# Side-chain swaps in a minibinder against pyridoxamine 5'-phosphate oxidase

The target is a protein from Actinomycetota annotated as pyridoxamine 5'-phosphate oxidase, and the sequence used may be one domain of it. The binder is a 73-residue minibinder. Every structure and outcome here is a computed prediction, and none has been tested by experiment.

Target sequence: MLAAGRFGTLAAVRSTGHPHLSTVLYDWDPAERTVRVSTTAERLKARQLRRDPHASLHVQGPDVWSFAVAEGLAEVSEPTAVPGDTVGRELLALTPGFPDPADEAAFLAQAVTDRRVVVRLRVSRLYGTALDITG

Starting binder sequence: SNPNASAKIRPIPSDDPQKLRFEGILTLDGKDYEVTAVMDQKGKMELDVKGADGDEEVLREAERQFRIMVWLQ

Folding the sequences together gives this model.
Amino acid sequence: MLAAGRFGTLAAVRSTGHPHLSTVLYDWDPAERTVRVSTTAERLKARQLRRDPHASLHVQGPDVWSFAVAEGLAEVSEPTAVPGDTVGRELLALTPGFPDPADEAAFLAQAVTDRRVVVRLRVSRLYGTALDITG
Amino acid sequence: SNPNASAKIRPIPSDDPQKLRFEGILTLDGKDYEVTAVMDQKGKMELDVKGADGDEEVLREAERQFRIMVWLQ
């Protein structure tokens, strides 16, 4: 479920203690047990996660009763500053890729303009109804 | 790519929880086209471009621009 999906609900902690929920696109790295999300440095989710790194990603399955949750601690990168820098390449890796080099260049330049960051959710716990049916 | 092409998009409500919907405007050679897009969990995108009337360049540029912009939301 997590590996097959491309979007879900990210939960971050507001300064009041309430969960902040937002729809995000994500990429799952099973080798490093890391969820990556693209956002901008000024958005609430980025500010919240810099202050309090506790986060969860909820991914809805094909029916209402199936789901998976990735729980862990988030790191928020510096904004990409130069097209093609390390953060920019990490952001590009979240996409399916762009065959046309002009499209890739446009993406990398726009990410710098937007002050895009990568949120790296280091997953310590996976849970949900779909994960518990192995057996 | 076409240097006279640009797009603006935003997410909109979807009646299918397994799909994201987006709407926006493709501007190509000074003309605006209304576009809606739907993306599934695998990231596959389907577009509807109003007024394209089978024009393959318009359809190709809409897909190219929207594919870039969804990852910048």
């Amino acid at each position: 479920m997590l590996a097959a999906g491309r979007f879900g609900t990210l939960a971050a902690v507001r300064s009041t203690g309430h969960p902040h929920l937002s729809t995000v696109l994500y990429d799952w790295d099973p080798a490093e047990r890391t969820v990556r999300v693209s956002t901008t440095a000024e958005r609430l989710k980025a500010r919240q996660l810099r202050r309090d790194p506790h986060a969860s990603l909820h991914v809805q399955g094909p029916d209402v009763w199936s789901f998976a949750v990735a729980e862990g601690l988030a790191e928020v990168s510096e904004p990409t500053a130069v097209p093609g820098d390390t953060v920019g390449r990490e952001l590009l890796a979240l996409t399916p890729g762009f065959p046309d080099p002009a499209d890739e260049a446009a993406f990398l330049a726009q990410a710098v303009t937007d002050r895009r960051v990568v949120v790296r959710l280091r997953v310590s716990r996976l849970y949900g109804t779909a994960l518990d049916i192995t057996g | 790519s076409n240097p006279n092409a640009s797009a603006k998009i935003r997410p909109i409500p979807s009646d299918d929880p397994q799909k994201l919907r987006f709407e926006g405007i493709l501007t190509l050679d000074g003309k605006d086209y209304e576009v809606t897009a739907v993306m599934d969990q695998k990231g596959k995108m389907e577009l509807d471009v109003k007024g394209a009337d089978g024009d393959e360049e318009v359809l190709r540029e809409a897909e190219r621009q929207f594919r870039i912009m969804v990852w910048l939301q």

The site on the target has strand residues Phe7 and Leu25 near two loops, one carrying Gly5 and Arg6 and the other Gly61 and Pro62. It continues across Leu94, Thr95, Pro96 and Phe98 to helical residues including Asp103 and Phe107, with Arg43 and Arg116 supplying positive charge.

In the starting design, binder Gln18, Leu20, Met39 and Gln41 cover the region around target Phe7. The binder's helix presents Arg64, Ile68, Trp71 and Leu72 to the rest of the site. This design is the first lead, and each variant is built on the current lead and compared with it.

## S1K + Q18D

The predicted affinity class for S1K + Q18D is compromised. In the lead, the backbone of binder Ser1 hydrogen-bonds to target Asp100. Binder Gln18, in a loop, hydrogen-bonds to the backbone of target Gln60 and Gly61 and rests against Pro62.

The variant cannot be placed reliably on the target, so its contacts are unknown. Aspartate is shorter than glutamine and has no side-chain donor, which may suit that backbone poorly, though Lys1 could also contribute. The starting design stays the lead.

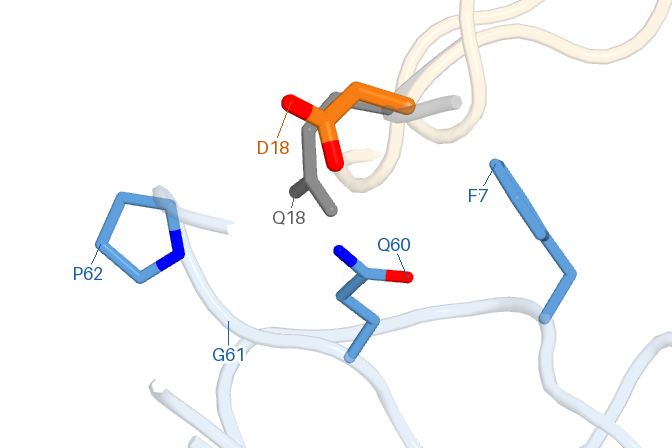
Q18D near target Phe7, Gln60, Gly61 and Pro62, with the old side chain in gray, the new one in orange and target residues in blue. Only one of the repeated predictions is pictured each time, with dashes for its possible hydrogen bonds; only those that persist from model to model count as bonds in the text.

## D32E + M69Q

The D32E + M69Q variant is predicted to bind the target better. Binder position 32, in the third strand, and position 69, in the helix, make no lasting target contact before or after. Elsewhere, binder Met39 loses its packing against target Leu25.

The contacts do not explain the gain. A longer acid and a more polar helix residue might suit the binder's own fold, but neither swap is isolated. Both are carried forward in the new lead.

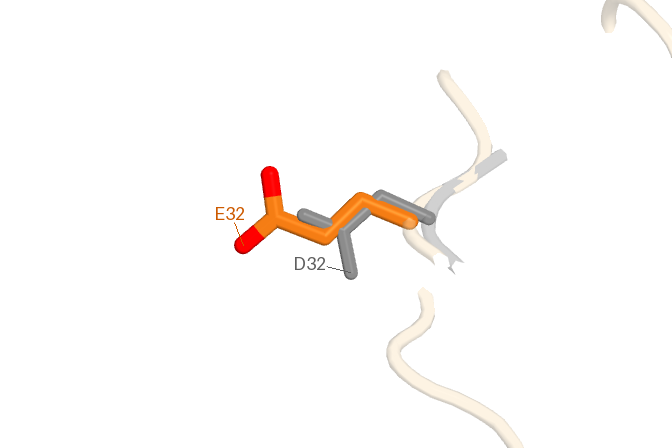
D32E, with no target residue close enough to be drawn.

## L20Y + Q41L + I68K

Swapped into the current lead, L20Y + Q41L + I68K severely impairs predicted binding. Binder Leu20, in the second strand, normally lies against target Phe7. Binder Gln41, in a loop, packs on target Gly5 and Phe7 and hydrogen-bonds to the backbone of Arg6 and Phe7. Binder Ile68 meets target Phe98, Asp103 and Phe107.

No dependable bound arrangement emerges. Tyrosine adds bulk, leucine removes a hydrogen-bonding amide, and lysine brings charge to a partly aromatic patch. Any of these could be responsible, and all are dropped.

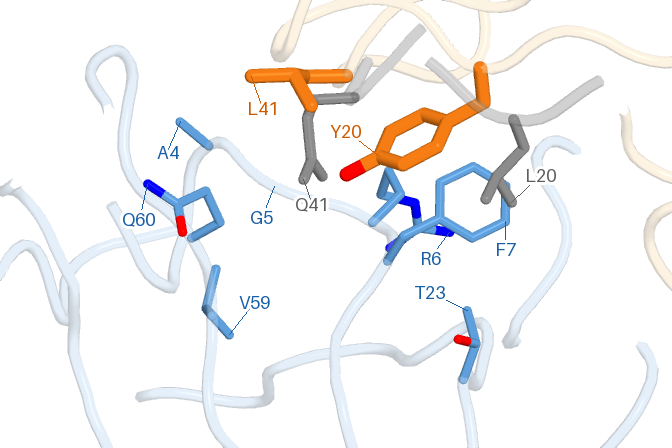
Q41L and L20Y, with target residues including Gly5, Arg6, Phe7 and Thr23.

## M39Q + I68L

The modelled affinity class for M39Q + I68L is compromised. Binder position 39, in the third strand, only grazes target Phe7 and Leu25 as either methionine or glutamine. Binder Leu68 keeps target Phe98 and Phe107 but loses the packing on Asp103 that isoleucine provides. Binder Ser1 gains hydrogen bonds to target Asp100.

Isoleucine's branching may fit this patch better, or glutamine may be too polar beside Phe7 and Leu25. The lead is unchanged.

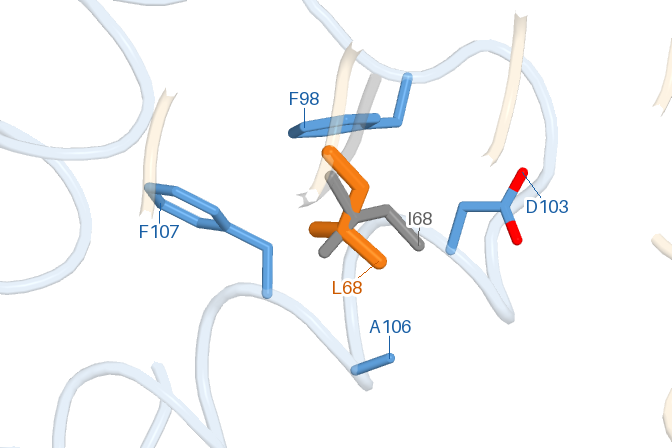
I68L beside target Phe98, Asp103, Ala106 and Phe107.

## D40K + Q41F + R67V

The D40K + Q41F + R67V variant is expected to bind far worse. In the lead, binder Asp40 just brushes target Phe7, and binder Arg67 just brushes target Phe98 and Pro99. Gln41 is the only one of the three with substantial contacts.

The variant has no trustworthy placement. A phenyl ring cannot reproduce glutamine's side-chain hydrogen bonds to the target backbone, so position 41 is a plausible cause, although the two charge changes may also matter. None is kept.

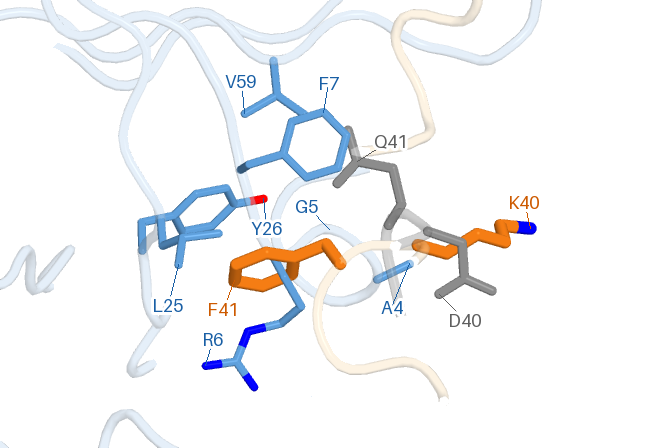
Q41F and D40K, with the variant laid onto the earlier design's pose near target Gly5, Arg6, Phe7 and Leu25.

## R64I + Q73E

In the current lead, the R64I + Q73E change impairs predicted binding. Binder Arg64 forms a salt bridge with target Asp103, whereas isoleucine can only pack against it. At the binder's C-terminus, the backbone of Gln73 hydrogen-bonds to target Arg43 and Arg116, and Glu73 keeps only Arg116.

Binder Ser1 gains bonds to target Asp100 and Asp103, but binder Gln18, Gln41 and Ile68 each give up a contact. The missing salt bridge is a likely cost, and an added acid near the arginines does not rescue the pair. The lead stands.

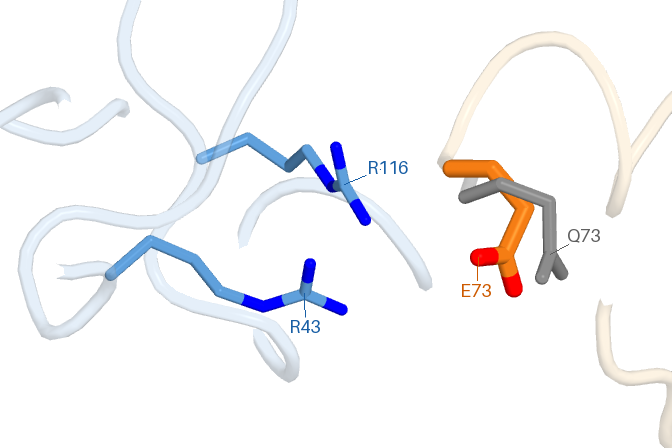
Q73E beside target Arg43 and Arg116.

## P17W + L20I

For P17W + L20I, the computed affinity class is compromised. Binder Pro17, a loop residue, has only glancing contact with target Phe7, while Trp17 packs against target Gln60 and Asp63. Binder Ile20 still meets Phe7.

Next door, binder Gln18 trades its hydrogen bonds to the backbone of target Gln60 and Gly61 for bonding to that of Pro62. The large ring, or the loss of proline's rigidity, may shift the loop enough to outweigh the new packing. The pair is set aside.

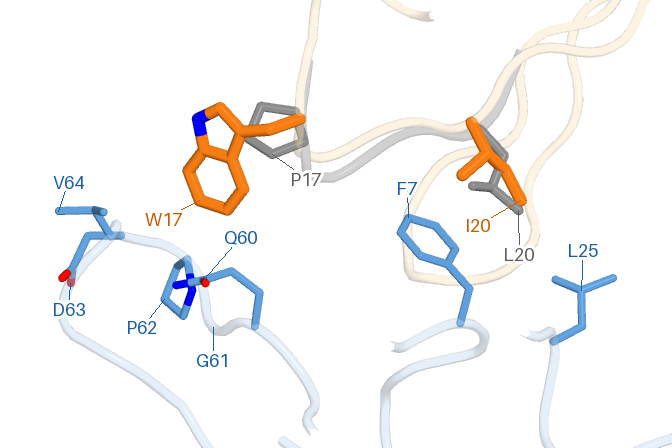
P17W and L20I, with target residues including Phe7, Leu25, Gln60 and Asp63.

## S1E + K19E

The S1E + K19E variant binds worse, by prediction. Before and after, binder position 1 is only marginally in touch with target Asp100 and Ala102, as is loop position 19 with target Phe7.

The contacts offer no explanation. Both swaps make the binder more negative, and repulsion between Glu1 and target Asp100 is one possibility. The lead is retained.

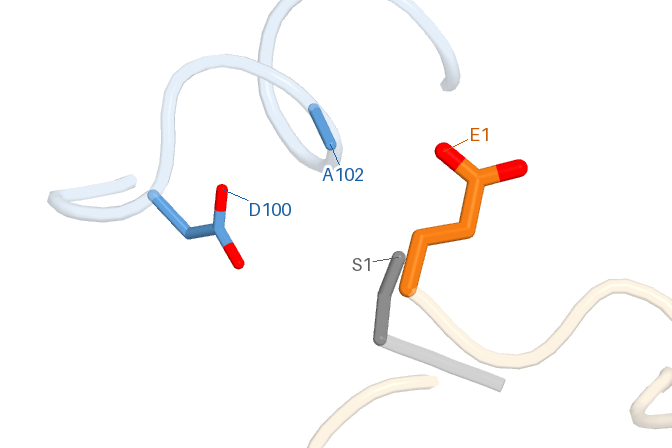
S1E near target Asp100 and Ala102.

## Q18N + L20M

Introducing Q18N + L20M impairs modelled binding. Binder Asn18 keeps an amide but is one carbon shorter, and it loses the hydrogen bonds to target Gln60 and Gly61 and the packing on Pro62. Binder Met20 reaches target Leu25 as well as Phe7. Binder Met39 also regains Leu25, while binder Ile68 loses target Phe107.

The extra packing around Leu25 is not enough, which suggests that reach matters at position 18. Neither swap goes forward.

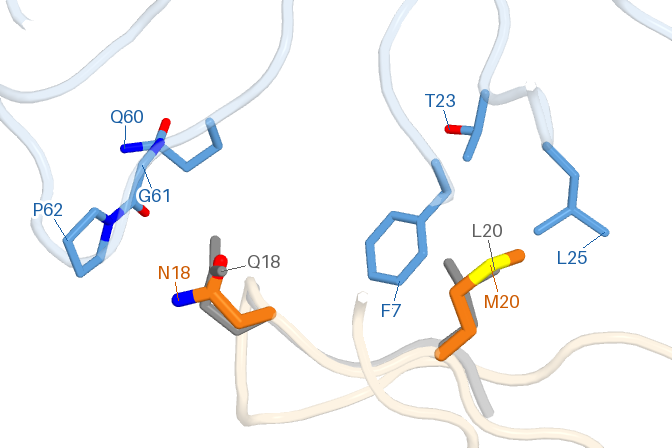
Q18N and L20M, with target Phe7, Leu25, Gln60, Gly61 and Pro62 among the residues drawn.

## Q41N + W71Y

The expected affinity class for Q41N + W71Y is compromised. Binder Asn41 keeps the main-chain hydrogen bond with target Arg6 and the packing on Phe7, but loses Gly5 and the side-chain hydrogen bonds. Binder Trp71 spans target Arg6, Leu25, Leu94, Thr95 and Pro96, and tyrosine gives up Arg6 and Leu94. Binder Gln18 also slips off target Pro62.

Both replacements are smaller and probably fill the site less completely. The lead stays.

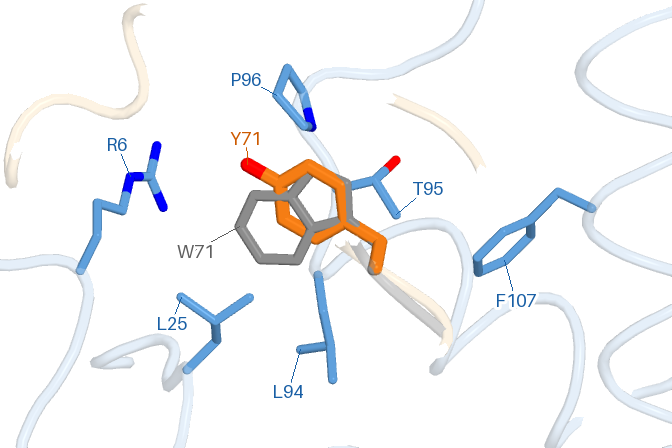
W71Y among target Arg6, Leu25, Leu94, Thr95, Pro96 and Phe107.

## K19R + D40E

The K19R + D40E variant is computed to bind worse. Both swaps preserve charge, and both binder positions remain at the fringe of target Phe7.

The contacts do not account for the decline. Even conservative changes at the rim can carry a predicted cost, and these are discarded.

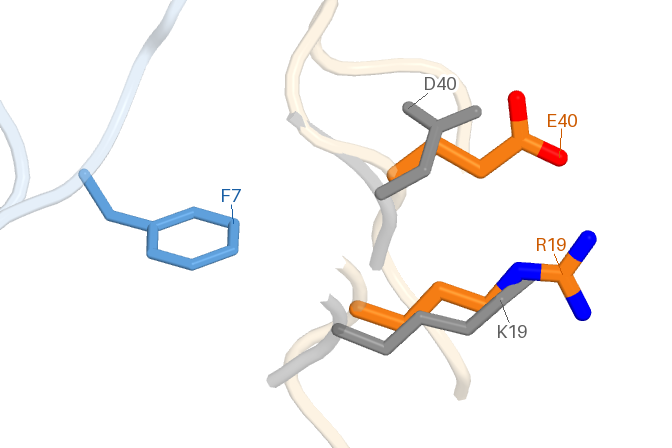
K19R and D40E near target Phe7.

## Q41N + W71H

Placed in the current lead, Q41N + W71H impairs predicted binding. This time binder Asn41 keeps glutamine's contacts with target Gly5, Arg6 and Phe7. Binder His71 holds only target Thr95 and Pro96, losing Arg6, Leu25 and Leu94. Binder Ile68 loses target Phe107, and binder Ser1 gains a backbone bond to target Asp100.

With position 41 apparently intact, the smaller, more polar ring at 71 is the likelier cause, though it is not tested alone. The lead is unchanged.

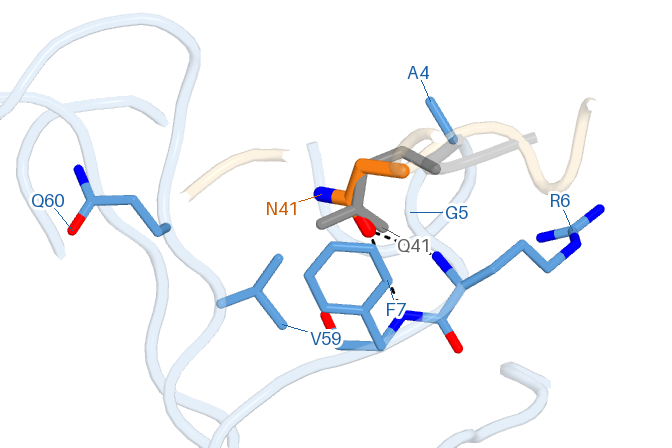
Q41N, with target residues including Gly5, Arg6, Phe7 and Val59.

## G43A + K44E

The predicted affinity class for G43A + K44E is essentially unaltered. Both positions lie in the binder's fourth strand. Position 43 skims target Arg6 as glycine or alanine, and position 44 makes no sustained target contact with either charge.

An added methyl group and a charge reversal appear tolerated together here. With no clear gain, the lead stands.

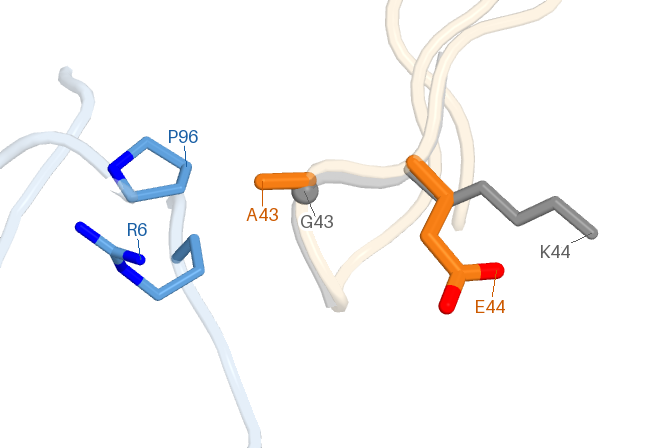
G43A and K44E, with target Arg6 and Pro96.

## Q18A + L20N

The Q18A + L20N variant is modelled as binding far worse, with no reliable bound structure. Alanine removes the amide with which binder Gln18 reaches the backbone of target Gln60 and Gly61. Asparagine puts a polar group where binder Leu20 lies against target Phe7.

Weakening two neighbouring attachments at once may release this side of the interface. Both swaps are dropped.

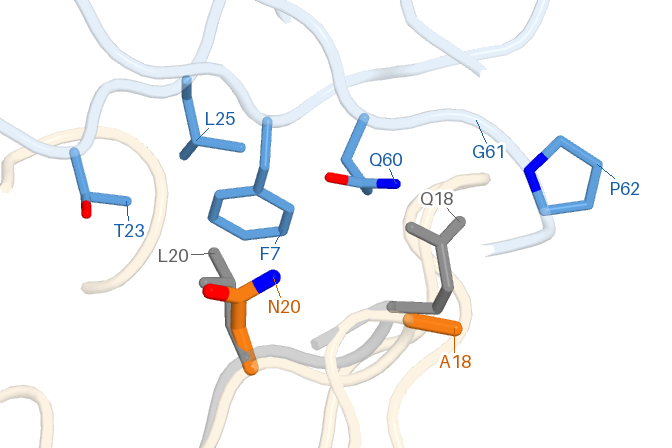
Q18A and L20N, with target residues including Phe7, Gln60, Gly61 and Pro62.

## L20M + R64I

Added to the current lead, L20M + R64I impairs computed binding. Binder Met20 again touches target Phe7 and Leu25, and binder Ile64 again replaces the salt bridge to target Asp103 with simple packing. Binder Met39 regains Leu25, and binder Ser1 bonds to target Asp100 and Asp103.

These additions do not compensate. Both variants with Ile64 fall behind, consistent with a useful salt bridge, but so do both with Met20, so the blame is uncertain. The lead is retained.

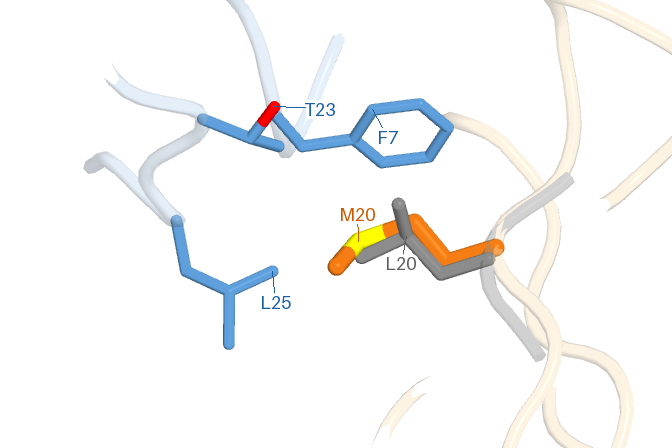
L20M beside target Phe7, Thr23 and Leu25.

## L20I + K44E + Q65L

The modelled affinity class for L20I + K44E + Q65L is improved. Binder Ile20 packs on target Phe7 as leucine does. Binder positions 44 and 65, the latter in the helix, have no persistent target contact before or after. Binder Gln18 adds packing on target Gly61, while binder Leu72 loses packing on target Arg116.

These shifts do not clearly explain the gain. L20I and K44E have each appeared in variants that did not improve, which hints at Q65L without isolating it. All three enter the new lead.

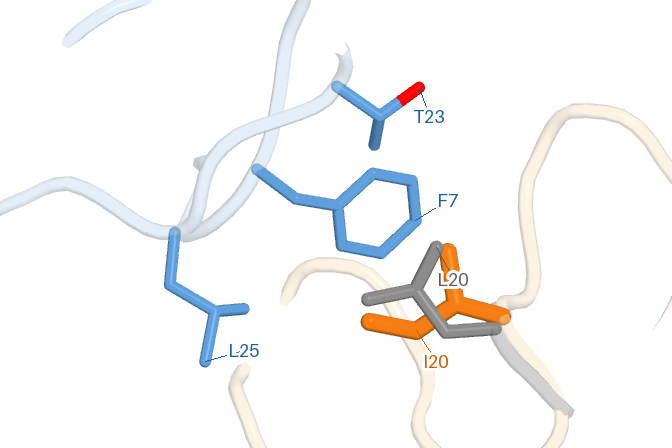
L20I beside target Phe7, Thr23 and Leu25.

## A7M + I20L

The A7M + I20L variant is predicted to bind better. Binder position 7, in the first strand, has no regular target contact as alanine or methionine. Position 20 returns to leucine and still packs on target Phe7. Binder Met39 regains target Leu25, and binder Leu72 gains packing on target Ala111 and Arg116.

Methionine may adjust the binder's internal packing, or leucine may fit better in this background, and the two cannot be separated. Both are carried forward.

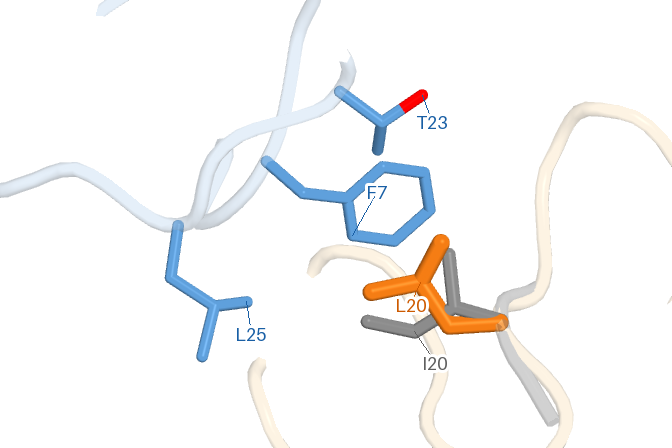
I20L beside target Phe7, Thr23 and Leu25.

## The final design

This last lead is the best design overall, with a confidently modelled interface and predicted binding far better than at the start. It carries A7M + D32E + K44E + Q65L + M69Q, and none of these residues makes steady contact with the target.

Final binder sequence: SNPNASMKIRPIPSDDPQKLRFEGILTLDGKEYEVTAVMDQKGEMELDVKGADGDEEVLREAERLFRIQVWLQ

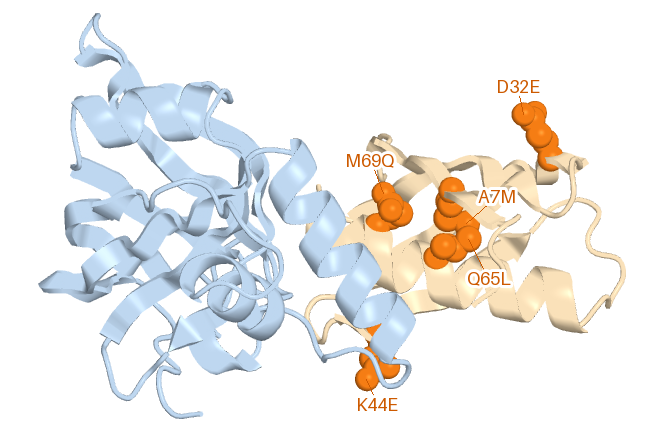
The whole final complex, with the target in pale blue, the binder in pale orange and side chains that differ from the start as orange spheres.

## What this target wants from a binder

Around target Phe7, the predictions favor hydrophobic packing flanked by amides that reach the target backbone. Binder Leu20 covers Phe7, with isoleucine also workable, and binder Met39 meets target Leu25. Glutamine is favored at binder position 18, for target Gln60 and Gly61, and at 41, for target Arg6 and Phe7.

Along the binder's helix, they favor a large aromatic, Trp71, across target Arg6, Leu25, Thr95 and Pro96. Branched hydrophobic Ile68 and Leu72 meet target Phe107 and its neighbours, positively charged Arg64 pairs with target Asp103, and the backbone of Gln73 engages target Arg43 and Arg116.

The predictions disfavor variants with shorter side chains at binder position 18, hydrophobic ones at 41, smaller rings at 71 or isoleucine in place of Arg64. Tyrosine or asparagine at 20 and lysine at 68 appear only in variants that fall far behind. Since every swap comes with others, these preferences are inferences. Extra contacts alone do not ensure a predicted gain, and the favored route here keeps the contacting side chains while varying positions away from the interface.